A minibinder against adenosylmethionine decarboxylase

Target, adenosylmethionine decarboxylase from Gammaproteobacteria: MVNDIATLMAYTESMAEGDRKLVSSLGKQVTLWCFDCDKDRIDDANLLSTKMMDYIDNTNLSVREKCISKYEPQGITIALILEESHLMVNTWPEHRVLQIEVFACTDINQKELESIATKTFGAKRVYVYKYE

Starting binder, 74 residues: NPYKEELAELETQMSQLSFVSTLLVRMIVETEDEEEKEELKEMLKEATKMFHKVPPEFFEVEEELEEEERRERQ

Predicted complex (target, then binder):
């Protein structure tokens, strides 16, 4: 069982620098950090899952796997594993923080994600980080 | 400043966990062996549990740095 960051990194350590650059070039990564969210809504796994699935349904991407983890006393991780990409959601209701990360080989609809964060989850501040 | 050093370490941890999670997702997609795929999914769950813990520490340290900088500006 992997139980710390160093052990997990060692598992992937054999990847050569060139292979790492190749993985990075296969797609675009966009991360949204959303603050001052509605505490109850970002702790609602069904609402999160529904909105993320609706977002994916507006794309040409297909979901291959869905993983949902609920933490005690609160907080959720959702991972949607797609054909050529993935979407990760992490929430910290105690801090009113929602994080959405998308890795895709095609353009993503960033504006829709920002809208979901503000309109459904009540985010007052949204920061967007892009890795191209 | 020890708070700045701690923030840099936490940010590094967040970046490493994001990178590893991306690798695990790609390995899950490419793996045909169902037993190996399930092992990778368990590793992804562990990576996400670690990631869930790091941002709260980052936010706490960031708040401490901001307060110290306020005091230094007096």
């Amino acid at each position: 069982m992997v139980n710390d960051i160093a052990t997990l990194m060692a598992y992937t350590e054999s990847m050569a620098e060139g292979d790492r650059k190749l993985v990075s070039s296969l797609g675009k990564q966009v991360t949204l950090w959303c603050f001052d969210c509605d505490k109850d809504r970002i702790d609602d796994a069904n609402l999160l899952s529904t909105k993320m699935m609706d977002y994916i349904d507006n794309t040409n991407l297909s979901v291959r796997e869905k993983c949902i983890s609920k933490y005690e006393p609160q907080g959720i991780t959702i991972a949607l594993i797609l054909e050529e990409s993935h979407l990760m959601v992490n929430t910290w209701p105690e801090h009113r923080v929602l994080q959405i990360e998308v890795f895709a080989c095609t353009d993503i609809n960033q504006k829709e994600l920002e809208s979901i964060a503000t309109k459904t989850f009540g985010a007052k501040r949204v920061y967007v980080y892009k890795y191209e | 400043n020890p708070y700045k050093e701690e923030l840099a370490e936490l940010e590094t941890q967040m970046s490493q966990l994001s990178f590893v999670s991306t690798l695990l997702v790609r390995m899950i997609v490419e793996t045909e062996d169902e037993e190996e795929k399930e092992e990778l999914k368990e590793m992804l769950k562990e990576a996400t549990k670690m990631f869930h813990k790091v941002p709260p520490e980052f936010f706490e340290v960031e708040e401490e740095l901001e307060e110290e900088e306020r005091r230094e500006r007096q």

The site combines the target's N-terminal helix (Ile5, Leu8, Met9, Thr12) with a spread of strands carrying Trp33, Glu65, Thr77, Ile81, His86, Asn90 and Trp92. The binder meets it with two helices, and every mutation below is in the binder. All structures and binding outcomes are computed predictions, and none is measured.

Variant 1. With the starting design as the baseline, p.Gln16Tyr plus p.Met27Trp is predicted to lower affinity. In binder helix 1, Gln16 rests against target Ile5 and Met9, while Met27 grazes target Tyr11. Large rings may crowd the target's helix, but the variant has no reliable pose to confirm this.

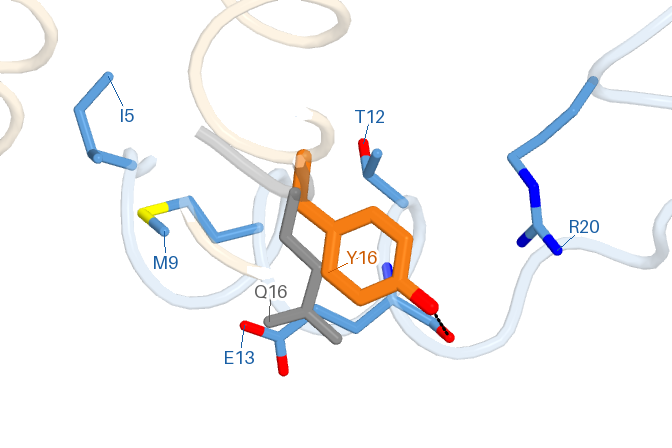
Binder p.Gln16Tyr near target Ile5, Met9 and Glu13, with the old side chain gray, the new one orange and target residues blue. Dashes in these pictures mark polar contacts in a single prediction; the text follows the consensus of the predictions, so the two can differ.

Variant 2. Status of p.Gln16Ile, p.Phe51Tyr and p.His52Glu: predicted affinity falls below the running best. In binder helix 2, Phe51 contacts target Trp33, Asn90 and Gln99. Binder His52 lies against target Tyr71 and Trp92, making a backbone hydrogen bond to the latter. The new pose is uncertain, but trading a ring for a carboxylate could weaken that aromatic packing.

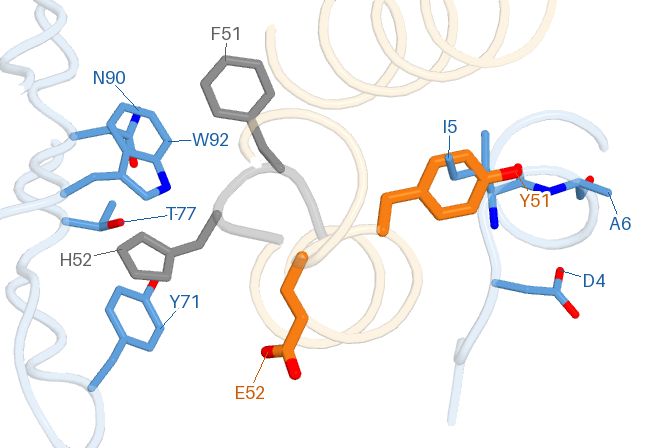
Binder p.His52Glu and p.Phe51Tyr, laid onto the earlier design's pose, near target Tyr71, Asn90 and Trp92.

Variant 3. If p.Gln13Ser, p.Leu23Tyr and p.Glu46Gln go ahead, the running best is expected to remain the better binder. The original residues touch target Ile5, Thr12 with Val23, and Met1, respectively. Serine shortens the reach and tyrosine needs more room, though without a dependable pose the cause stays open.

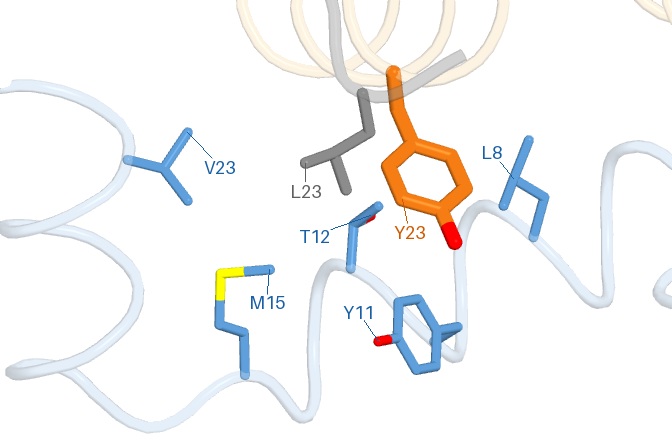
Binder p.Leu23Tyr near target Leu8, Thr12 and Val23.

Variant 4. Incorporating p.Ala47Leu and p.Phe51Tyr is predicted to reduce affinity. Binder Ala47 only brushes target Leu8, which need not mean there is space to fill. Tyrosine at binder position 51 also adds a hydroxyl that would need a partner if buried. The variant cannot be placed with confidence.

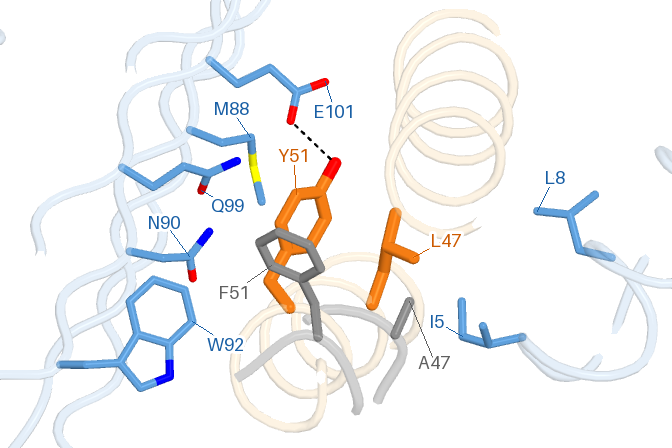
Binder p.Phe51Tyr and p.Ala47Leu near target Leu8, Asn90 and Gln99.

Variant 5. The modelled effect of p.Leu44Val, p.Glu46Asp and p.Ala47Tyr on binding is detrimental. Binder Leu44 lightly touches target Ile81, and binder Glu46 meets target Met1. Both get shorter while position 47 grows considerably. No trustworthy pose results, so crowding at 47 is only a possibility.

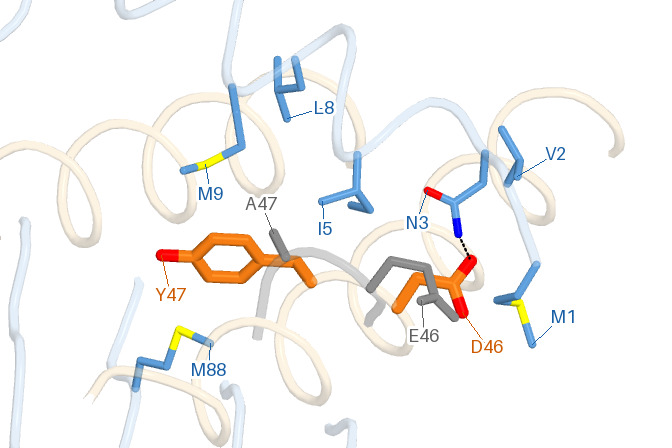
Binder p.Glu46Asp and p.Ala47Tyr near target Met1, Ile5 and Leu8.

Variant 6. Against the running best, p.Leu24Tyr, p.Met50Asn and p.Pro55Trp together lower predicted affinity. Binder Leu24 skims target Leu8, Met50 covers target Asn3, Asp4 and Ile5, and Pro55 sits against target Trp33 and Trp92. The new contacts are unresolved; lost nonpolar cover or the bulk of the added rings could be responsible.

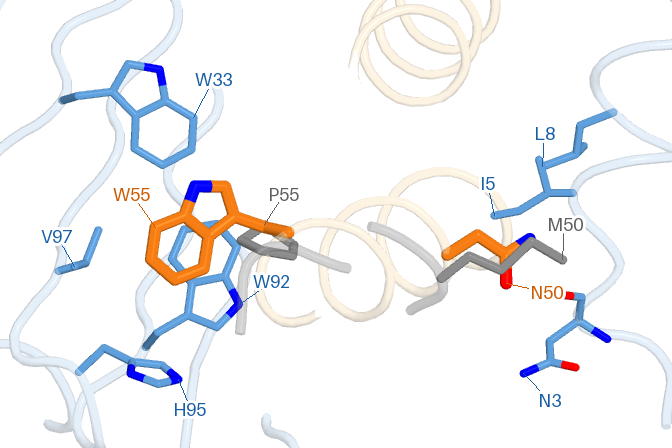
Binder p.Pro55Trp and p.Met50Asn near target Ile5, Trp33 and Trp92.

Variant 7. Status of p.Val20Glu with p.Ala47Leu: predicted affinity is diminished versus the running best. Binder Val20 nestles against target Leu8 and Met9, a nonpolar setting that probably suits a charge poorly. The pose is unreliable, and the accompanying leucine, also present in variant 4, may contribute.

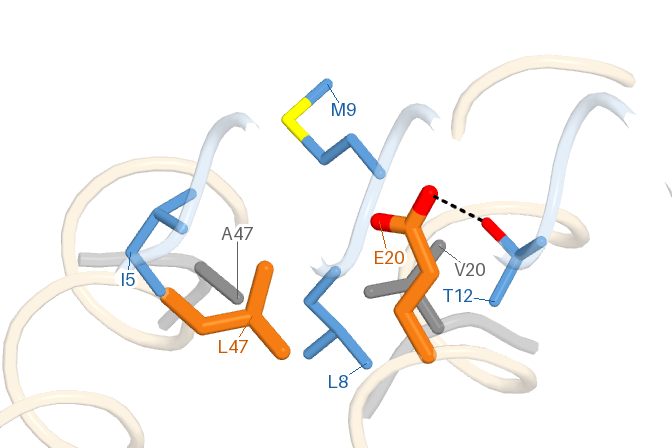
Binder p.Val20Glu and p.Ala47Leu near target Leu8 and Met9.

Variant 8. If p.Met27Leu, p.Val29Phe and p.Pro56Met go ahead, the running best is predicted to stay ahead. Binder Val29 lies at the fringe of target Arg64 and Ile81 to Glu83, and binder Pro56 contacts target Trp92 and His95. With no firm placement for the variant, the contacts do not explain the loss.

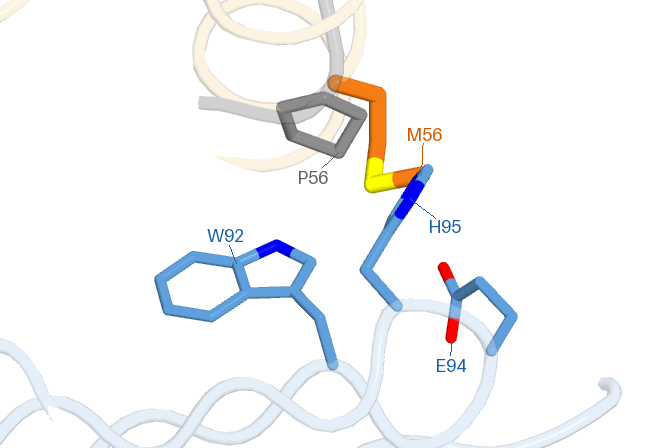
Binder p.Pro56Met, laid onto the earlier design's pose, near target Trp92, Glu94 and His95.

Variant 9. Incorporating p.Leu17Val, p.Phe19Leu and p.Met27Phe is expected to reduce affinity. Binder Leu17 leans on target Ile5, while binder Phe19 has glancing contact with target Met15 and Arg20. Valine reaches less far and favors helices less than leucine, which may matter, but the new pose is uncertain.

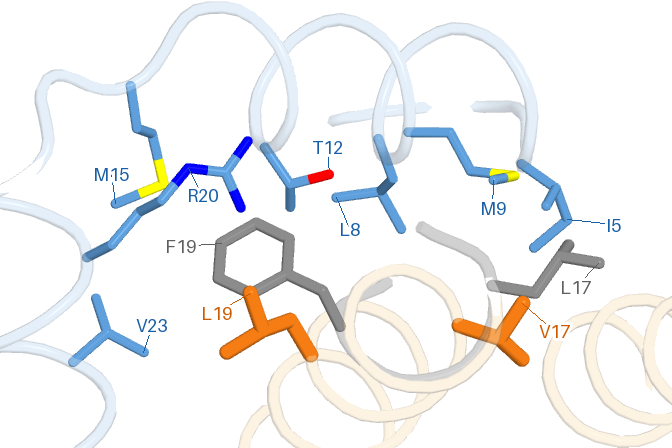
Binder p.Phe19Leu and p.Leu17Val near target Ile5, Met15 and Arg20.

Variant 10. The predicted effect of p.Thr48Leu with p.Pro56Ala on binding is about neutral. Binder Leu48 keeps threonine's contact with target Thr77 and adds Met88. Binder Ala56 loosens proline's hold on target Trp92 and His95, while binder Phe59 picks up His95. Gains and losses may cancel, and neither mutation is carried forward here.

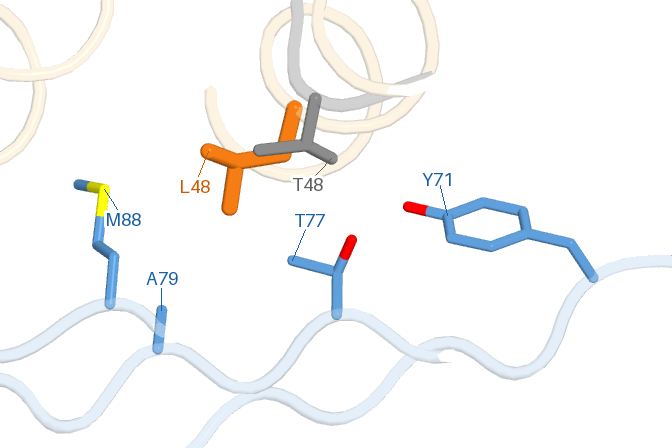
Binder p.Thr48Leu near target Thr77 and Met88.

Variant 11. With the running best as the baseline, p.Val25Ile, p.Arg26His and p.Phe59Tyr together lower predicted affinity. Binder Val25 contacts target Ile81 and His86, and Arg26 skirts the target's Glu83 to Ser85 loop. Binder Phe59 lies against target Trp33, Phe35 and Val97, where a hydroxyl might be unwelcome. No dependable pose is available to test that idea.

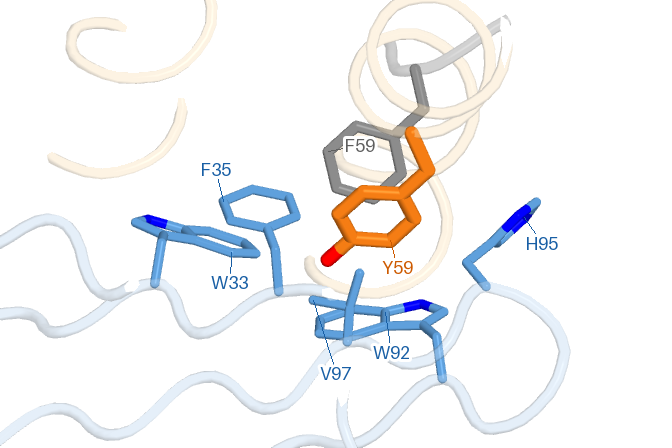
Binder p.Phe59Tyr near target Trp33, Phe35 and Val97.

Variant 12. Status of p.Lys37Gln and p.Pro55Glu: predicted affinity drops below the running best. Glutamine removes the binder's positive charge near target Arg64, but glutamate puts a negative one where proline meets target Trp33 and Trp92. Burying that charge could outweigh any relief, although the pose is unresolved.

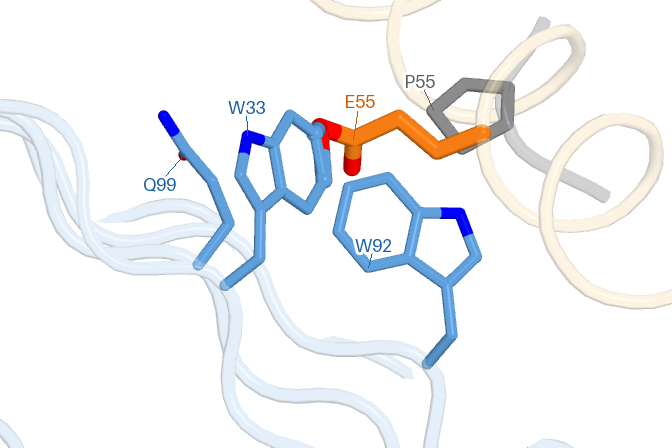
Binder p.Pro55Glu near target Trp33, Trp92 and Gln99.

Variant 13. If p.Thr48Asp and p.Pro56Ala go ahead, the running best is expected to be the better binder. The variant has no reliable pose, but it differs from variant 10 only at binder position 48. Aspartate therefore fares worse than leucine, probably because a carboxylate is poorly accommodated beside target Thr77 and Met88.

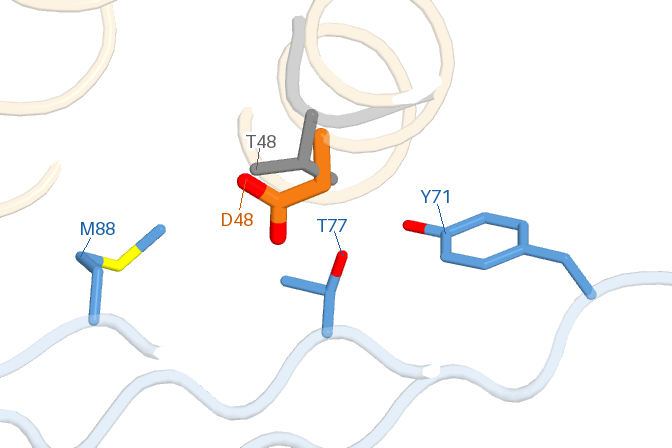
Binder p.Thr48Asp near target Tyr71, Thr77 and Met88.

Variant 14. Incorporating p.Val25Met, p.Pro56Ala and p.Phe59Leu is predicted to boost affinity greatly. Binder Met25 keeps target Ile81 and His86 and extends to Met88, suggesting that a long, flexible side chain suits this surface. Binder Ala56 makes only light contact, and Leu59 trades target Trp33, Phe35 and Val97 for His95. Elsewhere, binder Gln16 and Val20 gain target Glu13 and Thr12, respectively, and binder Arg26 hydrogen-bonds to the backbone of target Leu82. No single mutation can take the credit, and all three enter the new running best.

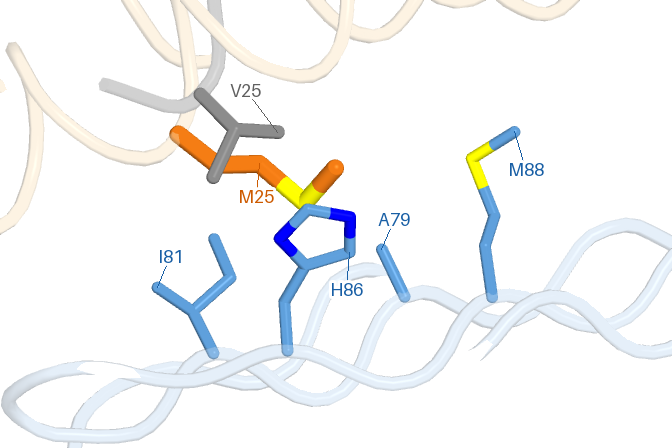
Binder p.Val25Met near target Ile81, His86 and Met88.

Variant 15. The modelled effect of p.Thr48Met with p.Pro55Met on binding is strongly favorable. In the running best, binder Thr48 touches target Thr77 and Met88; methionine also reaches Cys67. Binder Met55 keeps proline's partners, target Trp33 and Trp92, and may mold to their rings better while easing the helix backbone. Binder His52 gains a further hydrogen bond to target Trp92 and binder Leu59 now touches that residue, though binder Ser18 loses its bond to target Glu101. The two mutations share the result and are both carried forward.

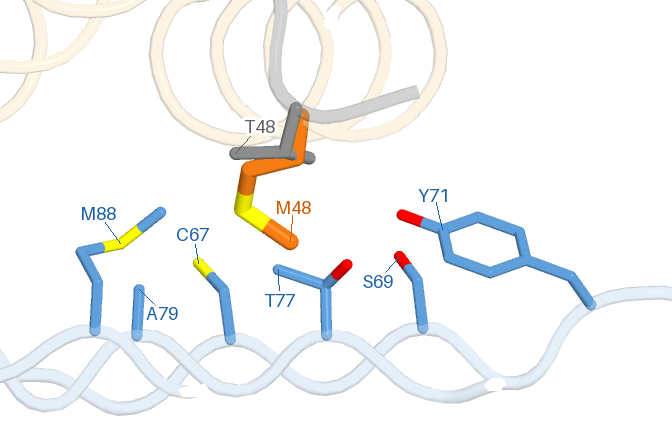
Binder p.Thr48Met near target Cys67, Thr77 and Met88.

Variant 16. Against the new running best, p.Met25Ser, p.Lys41Glu and p.Glu63Lys together lower predicted affinity sharply. Binder Ser25 retains target His86 but loses Ile81 and Met88. Binder Glu41 replaces a salt bridge to target Glu65 with like charges side by side, and binder Lys63 gives up the hydrogen bond to target His95. Binder Ile28 also loses target Glu65. Each loss plausibly contributes, and a new contact between binder Met48 and target Ala79 does not compensate.

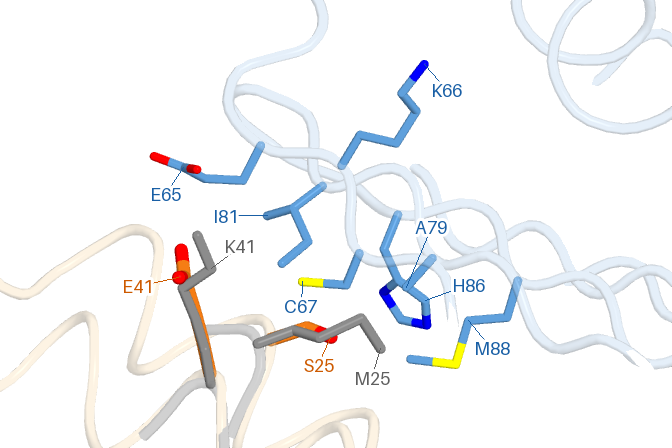
Binder p.Met25Ser and p.Lys41Glu near target Glu65, Ile81, His86 and Met88.

Variant 17. Status of p.Phe19Tyr, p.Met25Leu and p.Glu63Phe: predicted affinity is diminished versus the running best. Binder Tyr19 keeps target Thr12 and Met15 but exchanges Arg20 for Val23. Binder Leu25 falls short of target Met88, Phe63 has no lasting contact in place of the bond to target His95, and binder Thr22 loses target His86. As in variant 16, reach at 25 and polar pairing at 63 disappear together, so their effects cannot be separated.

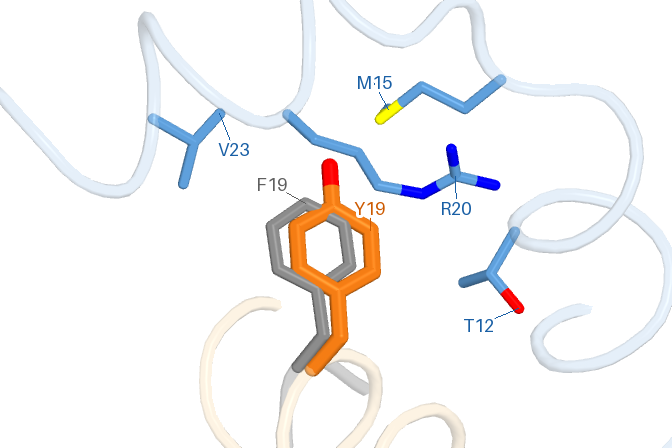
Binder p.Phe19Tyr near target Thr12, Met15, Arg20 and Val23.

Variant 18. If p.Arg26Met and p.Ala56Phe go ahead, the running best is expected to be roughly matched. Binder Arg26 hydrogen-bonds to the backbone of target Glu83 and Ser85, whereas methionine settles against target Val23, Leu26 and Phe103. Binder Phe56 firms up alanine's light contact with target Trp92, Glu94 and His95. The added packing, with new hydrogen bonds from binder Gln16 and Glu60, may just offset the lost ones. Neither mutation is kept.

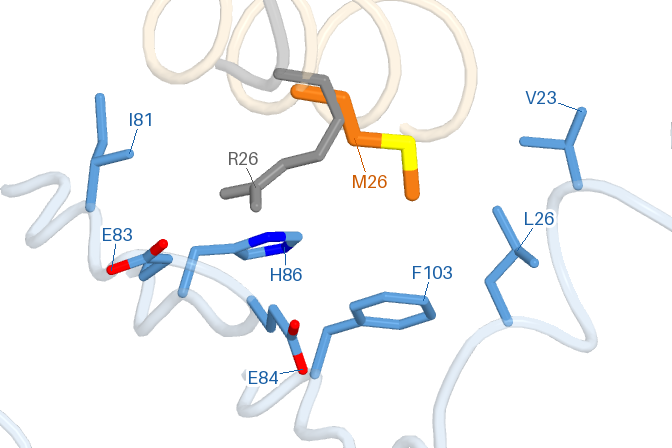
Binder p.Arg26Met near target Val23, Leu26, Glu83 and Phe103.

Variant 19. Incorporating p.Ser18Tyr, p.His52Ile and p.Glu63Leu is predicted to reduce affinity severely. Binder His52 lies against target Tyr71 and Trp92 and hydrogen-bonds to Trp92 and the Thr91 backbone; isoleucine offers neither a ring nor side-chain hydrogen bonds. Leucine at 63 cannot bond to target His95, and tyrosine adds bulk where binder Ser18 grazes target Glu101. With no credible pose, these explanations remain inferences.

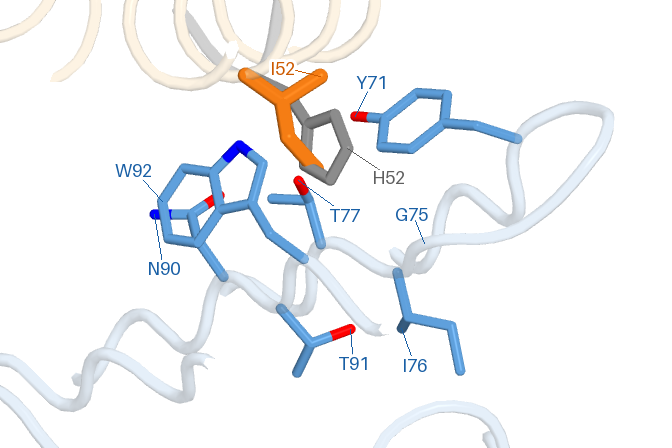
Binder p.His52Ile near target Tyr71, Thr91 and Trp92.

The best design overall is variant 15, which carries p.Val25Met, p.Thr48Met, p.Pro55Met, p.Pro56Ala and p.Phe59Leu. Its interface is modelled with confidence, and its predicted binding is far better than the starting design's.

Final binder: NPYKEELAELETQMSQLSFVSTLLMRMIVETEDEEEKEELKEMLKEAMKMFHKVMAEFLEVEEELEEEERRERQ

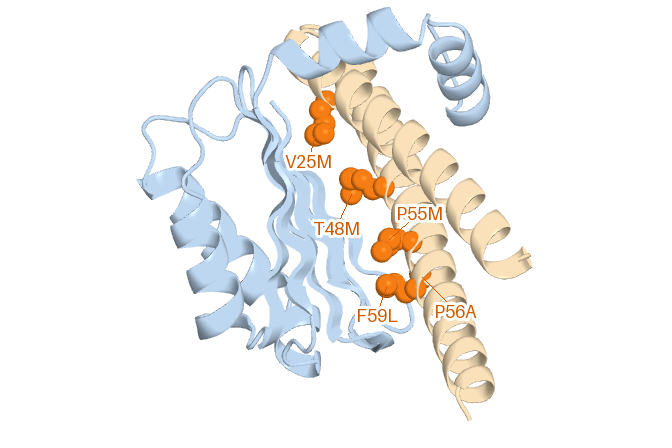
The whole final complex, with the target pale blue, the binder pale orange and side chains that differ from the start as orange spheres.

The predictions favor long, flexible, nonpolar side chains over the target's strands: binder Met25 against Ile81, His86 and Met88, binder Met48 against Cys67, Thr77 and Met88, and binder Met55 against Trp33 and Trp92. Binder Leu59 extends this cover to target His95 and Val97, while binder Leu17, Val20, Met43 and Met50 cover the target's N-terminal helix.

They also favor keeping the polar partners: binder His52 at target Tyr71, Thr91 and Trp92, binder Lys37 and Lys41 at target Glu65, and binder Glu63 at target His95. Binder positions 26 and 56 appear more tolerant.

The predictions disfavor acidic residues at binder positions 20, 41, 48, 52 and 55, shorter side chains in place of Met25, and larger ones at 47. Most variants that add aromatic bulk also fare worse. Because mutations come in groups, these are mostly leads about combinations, and the clearest single-position evidence is for leucine over aspartate at 48.